# A nanobody against a LytTR-type domain, swap by swap

The surface this nanobody covered was a short strand, with helices and loops around it, on an HTH LytTR-type domain-containing protein from Cytophagales. Nothing here was measured: both the structures and the effects on binding were predicted by computation.

The target: MNHFSLSQHPGVHIGAHTRVQITEIVYCEGDRNYTHVHFVRRPKLTLSVTMRVLHERLGEQGFLRISRSAVVNLDYIAHYDSRQVILRNGLALPIARRRRKQVQSALESIF

The starting nanobody: QVQLQESGGGLVQPGGSLRLSCAASGTTKGLKAAGWYRQAPGKERELVASIGVLGTKIYAESVEGRFTISRDNVKNTLYLQMNSLKPEDTAMYYCRDERRQSWGQGTQVTVSS

The predicted pose of the binder on its target:
């Protein structure tokens, strides 16, 4: 059998001995010294790491920081405008005013 | 401005299969983030399946394992393969271009004995 795994997407260690597939993560939400990881089908996970540290662990390819409090998986963005992204589950997340140009530029290259 | 045309709906017996197609025109970038939605009479329109810009697929729990979404970037067409159809799948099915927030006209799927 020439198949190395059932999944083609590598797991990522995100803290507290937790490893998840990148495709499971929708977005991360910052709350002071905690970060909430939101998933497609499992309960959110709360980690005692900063958003910056978690974004670094996830790999900056595929994830976009849109505000102080939010890092989003690019593959879960359905739509965006100058003020917000809308995720594939319908959730709207605001883009920080000072990040709007950067976020728009990044998304234009993909959409 | 994108135009979306669904096709492939029809009347089918329980357990049967249908393949829906959604052809997109009026765009040079093609479909990226896109999805299939359905609306039964008296119910809200609900997501059935979506595909992200990088290809990750999401399915409603009620159809997972039975339906498969796919995207052909050459033909600029979105597909929904529907297997093991149930009467509860009866609805008008709509294609949506998520970036442009555009809907097709819909194609009716009716699953009945």
């Amino acid at each position: 059998m020439n198949h190395f795994s059932l999944s083609q997407h590598p797991g990522v260690h995100i803290g507290a001995h937790t490893r998840v597939q990148i495709t499971e993560i929708v977005y991360c939400e910052g709350d002071r010294n905690y970060t909430h990881v939101h998933f497609v089908r499992r309960p959110k996970l709360t980690l005692s790491v900063t958003m910056r540290v978690l974004h670094e662990r996830l790999g900056e390819q595929g994830f976009l920081r849109i505000s102080r409090s939010a890092v989003v998986n690019l593959d879960y963005i359905a739509h965006y405008d100058s003020r917000q992204v809308i995720l594939r589950n319908g959730l709207a997340l605001p883009i920080a005013r000072r990040r709007r140009k950067q976020v728009q530029s990044a998304l234009e290259s993909i959409f | 401005q994108v135009q979306l045309q669904e096709s492939g709906g029809g009347l089918v017996q329980p357990g049967g299969s249908l393949r829906l197609s959604c052809a997109a025109s009026g765009t040079t970038k093609g479909l990226k983030a896109a999805g299939w939605y359905r609306q039964a009479p008296g119910k809200e329109r609900e997501l059935v399946a979506s595909i992200g810009v990088l290809g990750t697929k999401i399915y409603a729990e009620s159809v997972e394992g039975r339906f498969t979404i796919s995207r052909d970037n050459v033909k600029n067409t979105l597909y929904l393969q529907m297997n093991s159809l149930k009467p509860e799948d009866t609805a008008m099915y709509y294609c949506r271009d998520e970036r442009r927030q555009s809907w097709g006209q819909g194609t009716q799927v009716t699953v009945s004995s």

Numbering runs sequentially along each chain, with no antibody scheme. At the start, the binder's CDR2 lay against target D75, Y76 and R88, CDR3 followed the target strand from A78 to Y80, and CDR1 reached target A78 and F111. Each mutant was compared with the best so far, which we'll call the working design.

## CDR2, around target D75 and R88

We begin with I58W, at an isoleucine that rested on target Y76 and R88. The mutant ranked far worse. No reliable binding arrangement emerged, perhaps because tryptophan was too bulky for the spot.

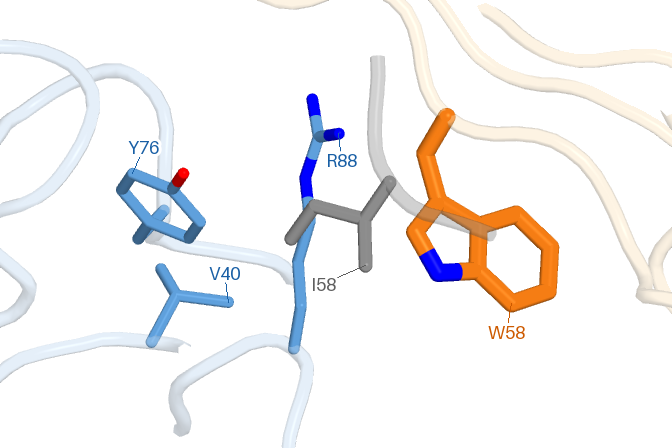
I58W near target V40, Y76 and R88, with the old side chain gray, the new one orange and the target's residues blue. These views use one predicted model apiece and draw its polar contacts as dashes; the text follows the consensus of the predictions, so the two can differ.

Next, S50L came with G52F. The serine had hydrogen-bonded to target R88, while the glycine grazed D75 and R88. Predicted affinity fell sharply. The nanobody could not be placed with confidence, and either lost hydrogen bonding or added bulk might have been responsible.

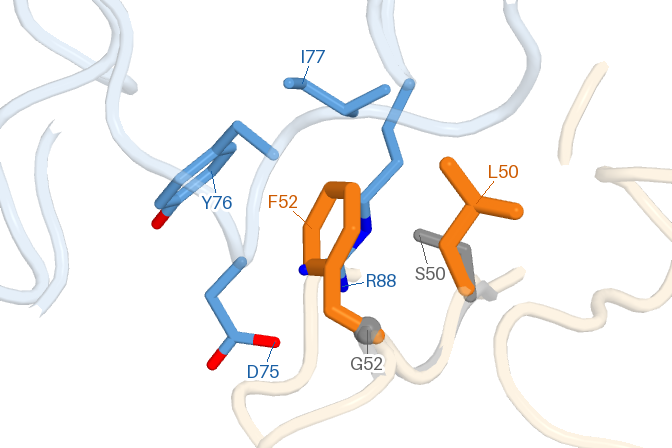
S50L and G52F, laid onto the earlier design's pose, with target D75, Y76, I77 and R88.

What about G52F alone, at that same glycine beside target D75 and R88? It too ranked far worse, with no dependable pose. So the phenylalanine was enough, probably because the loop had little room there, and the effect of S50L remained unknown.

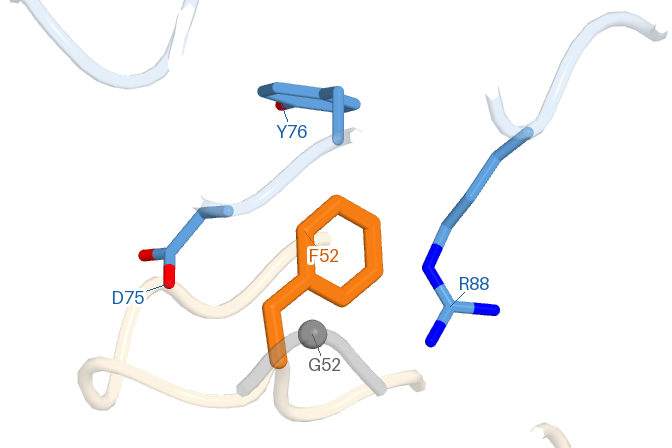
G52F with target D75, Y76 and R88.

V53A trimmed a valine that touched target I110 and F111 and made a backbone hydrogen bond to D75. The ranking hardly moved, so valine stayed. Alanine lost I110 but held the other two contacts, which apparently sufficed.

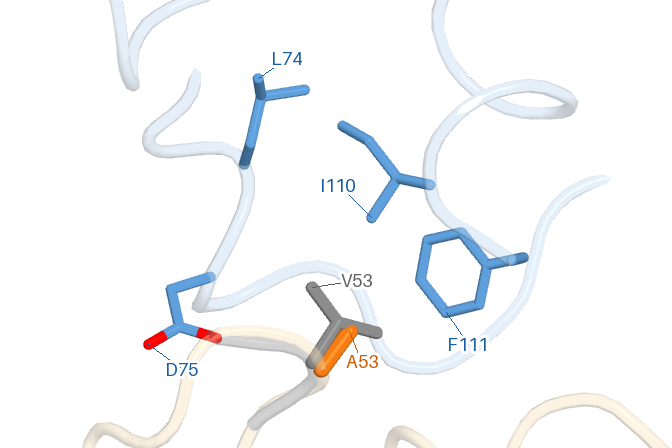
V53A with target L74, D75, I110 and F111.

## CDR1 and CDR3, along the target strand

A33T replaced a CDR1 alanine that sat against target A78. Predicted affinity rose, and this mutant became the working design. Threonine kept A78, reached target R88 and hydrogen-bonded to the backbone of I77. A small side chain offering a hydroxyl to the backbone likely outweighed the loss of binder R99's contact with target F111.

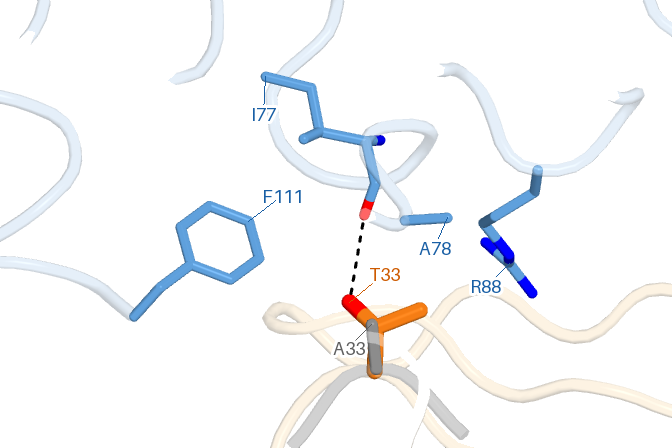
A33T with target I77, A78, R88 and F111.

I51Y and R99K arrived together. I51 only brushed target R88, whereas R99 hydrogen-bonded to target A78, H79 and Y80 and formed a salt bridge with E108. The pair ranked far worse. Tyrosine remained peripheral, lysine touched only target F111, and binder K29 lost its hold on E108 and F111. Lysine probably could not reproduce arginine's spread of hydrogen bonds, though neither swap was tested alone.

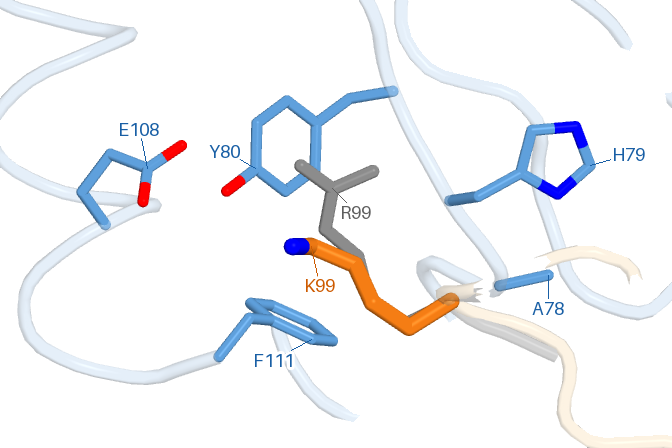
R99K with target A78, H79, Y80, E108 and F111.

Q101L changed a glutamine lying against target H79. Predicted affinity was about the same, and the swap was not kept. Leucine made the same contact, suggesting that the amide was dispensable.

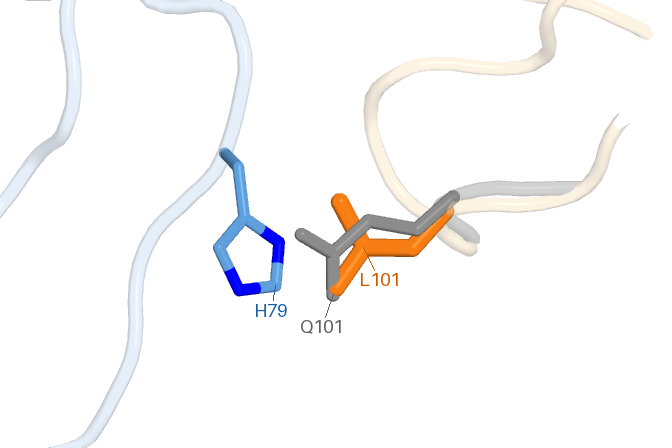
Q101L with target H79.

## CDR2, from the target helices to the R41 loop

V53W enlarged the valine, which now nestled among target L74, I110 and F111. This mutant ranked worse. Tryptophan traded L74 for packing against D75, and binder K29 lost its contacts with target E108 and F111. The large ring may have disturbed the neighboring CDR1.

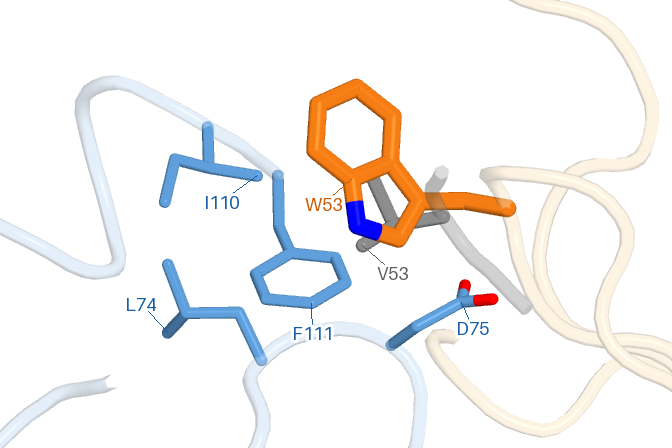
V53W with target L74, D75, I110 and F111.

Y59H altered a residue whose backbone hydrogen-bonded to target R41. It ranked level with the working design, and tyrosine stayed. Histidine preserved the bond, as you might expect of a contact made by the main chain.

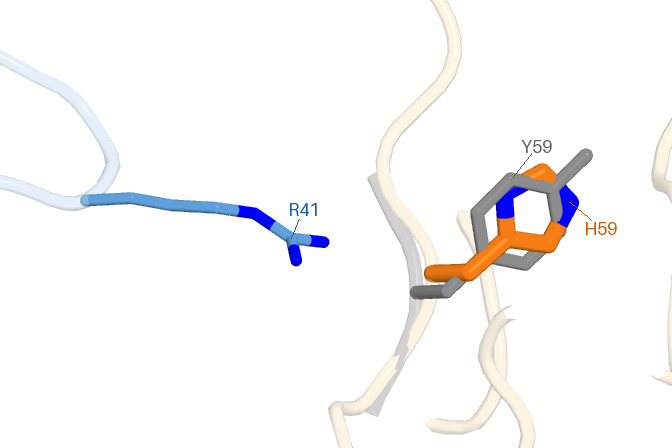
Y59H with target R41.

## Across target Y76, A78 and F111

The next mutant combined I58L, at the isoleucine against target Y76 and R88, with E98L, at a glutamate against target A78. It ranked better, and both swaps were carried forward. Each leucine kept the old contacts, with L58 adding target V40 and L98 adding R88, while binder R99 regained target F111. A nonpolar neighbor plausibly suited A78's methyl group better than a charged one, but we cannot divide the credit.

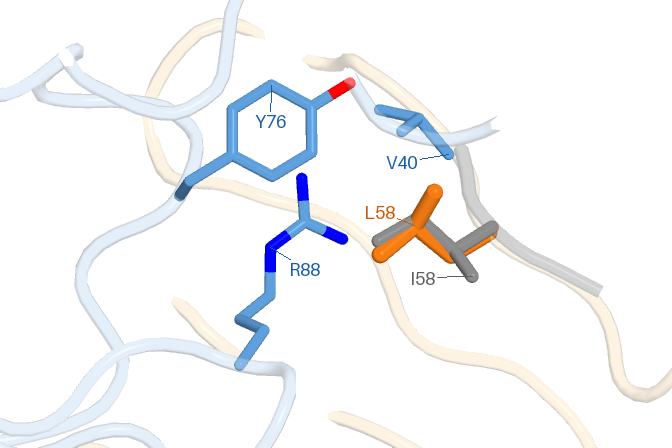
I58L with target V40, Y76 and R88.

Then came T33W with L58T. T33 had bonded to target I77 and touched A78 and R88, while L58 lay against target V40, Y76 and R88. Predicted affinity dropped steeply. No trustworthy pose was found; crowding by tryptophan was a reasonable suspect, although that swap was never isolated.

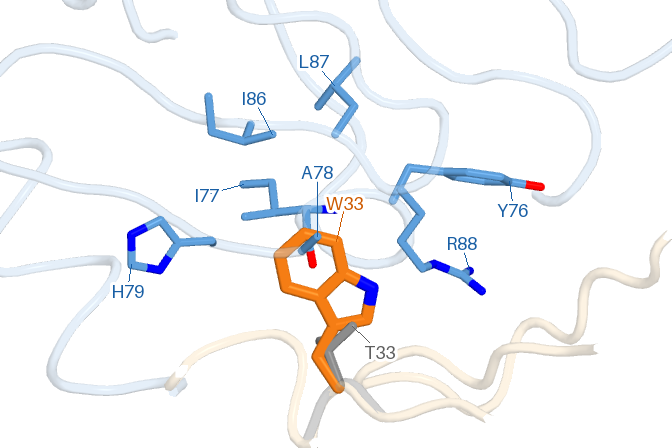
T33W, laid onto the earlier design's pose, with target Y76 to H79 and I86 to R88.

R99I removed an arginine that paired backbones with target A78, hydrogen-bonded to Y80, touched F111 and formed the salt bridge with E108. Predicted affinity rose, giving a new working design. Isoleucine gave up Y80 and E108, yet kept F111 and the backbone pairing, packed against A78 and bonded through its backbone to H79. Binder L98 lost target R88. A snug nonpolar fit along the strand seemed to be worth more than the lost polar contacts.

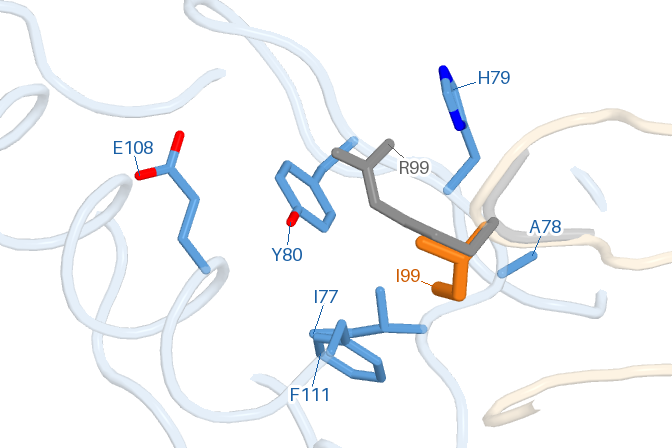
R99I with target I77, A78, H79, Y80, E108 and F111.

## The CDR2 and CDR3 contacts

V53L lengthened the valine that met target L74, I110 and F111. The ranking was essentially unchanged, so valine remained. Leucine made the same contacts, with small shifts nearby. Evidently this site accepted a range of modest aliphatic side chains.

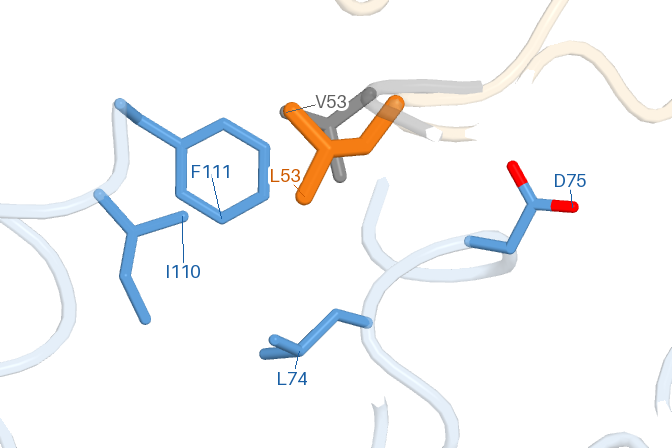
V53L with target L74, D75, I110 and F111.

I51R and L98V changed an isoleucine that skimmed target R88 and a leucine resting on target A78. Together they ranked worse. Both contacts survived, but binder T33 lost target R88, and binder Q101 lost a hydrogen bond to target H79. A positive charge near R88 or a shorter side chain at 98 could each have contributed.

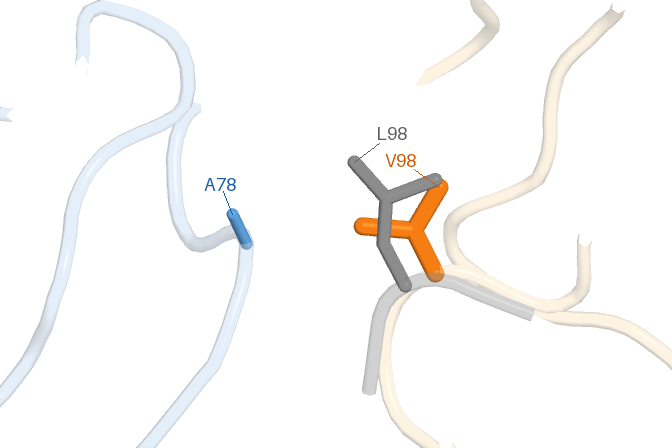
L98V with target A78.

G55E put a charge on a glycine whose backbone bonded to target D75. Predicted affinity held steady, and the swap was left behind. The bond persisted, and the glutamate presumably pointed toward solvent, away from the acidic D75.

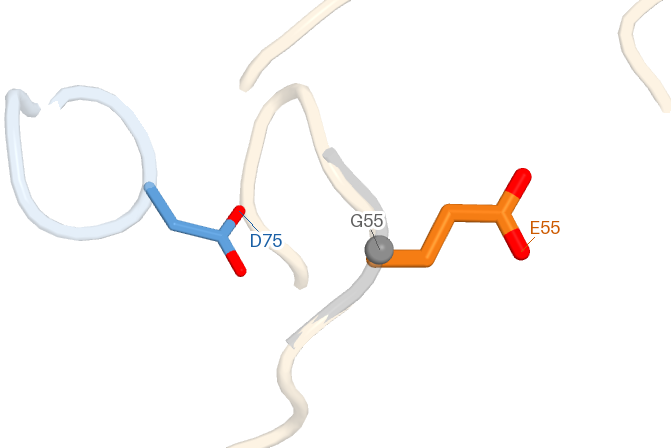
G55E with target D75.

L98Q and I99L changed two residues packed against target A78, with I99 also touching F111 and bonding to the strand. The result was a large fall in predicted affinity. Glutamine still touched A78, while leucine kept the backbone bonds but moved its packing from A78 to target Y80. Binder K29 and V53 lost packing on target F111 and L74, respectively. Poorer nonpolar cover of A78 was a possible cause, with neither swap singled out.

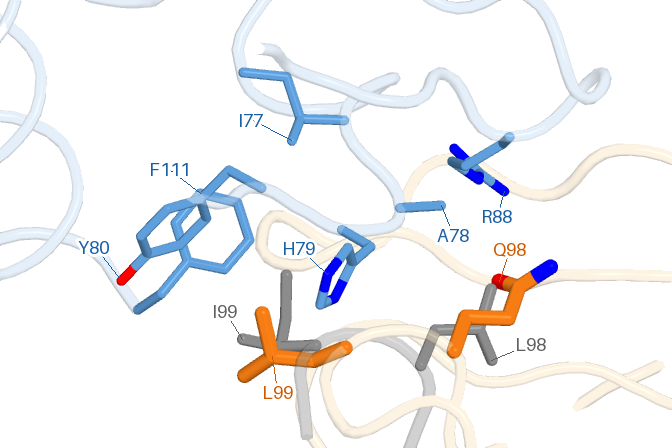
L98Q and I99L with target I77 to Y80, R88 and F111.

L58G stripped away a side chain then resting on target Y76 and R88. The mutant ranked about the same, and leucine was retained. Glycine scarcely reached R88, so that packing apparently counted for little. This hinted, without proving it, that the partner swaps mattered more in the earlier pairs involving position 58.

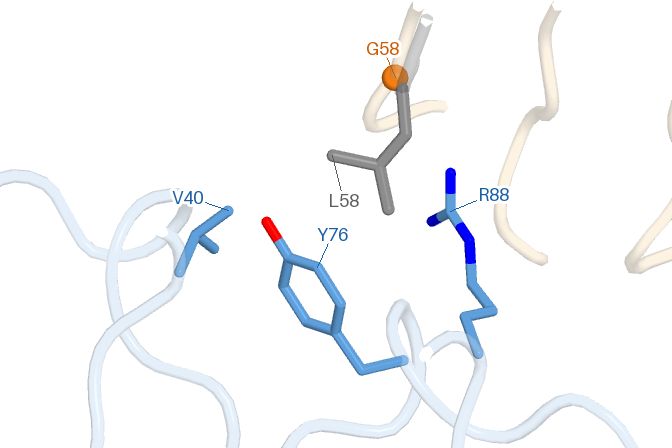
L58G with target V40, Y76 and R88.

## The whole interface

The best design overall carried A33T, I58L, E98L and R99I. It ranked far better than the start, and its interface was predicted with confidence.

Its sequence: QVQLQESGGGLVQPGGSLRLSCAASGTTKGLKTAGWYRQAPGKERELVASIGVLGTKLYAESVEGRFTISRDNVKNTLYLQMNSLKPEDTAMYYCRDLIRQSWGQGTQVTVSS

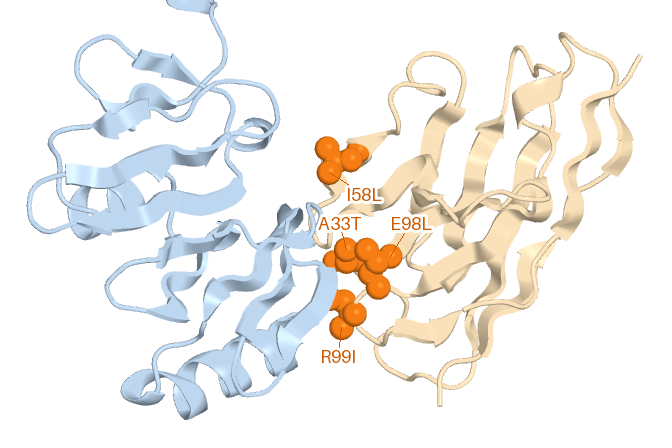
The final complex, with the target pale blue, the binder pale orange and the side chains that differ from the start as orange spheres.

So what did this target want from a binder? Along its strand, the predictions favored a small hydrogen-bonding threonine at binder position 33 and nonpolar cover for target A78: isoleucine at 99 and, less certainly, leucine at 98. In CDR2, they favored glycine at 52 and a modest aliphatic residue at 53, within a loop whose backbone gripped target D75 while binder S50 and T56 bonded to target R88.

Binder positions 55, 59 and 101 tolerated the swaps tried, and 58 could even lose its side chain. The predictions argued against large aromatic rings at 52, 53, 58 and probably 33, and against assuming that a similar residue, lysine for arginine or leucine for isoleucine, would be a safe substitute at 99.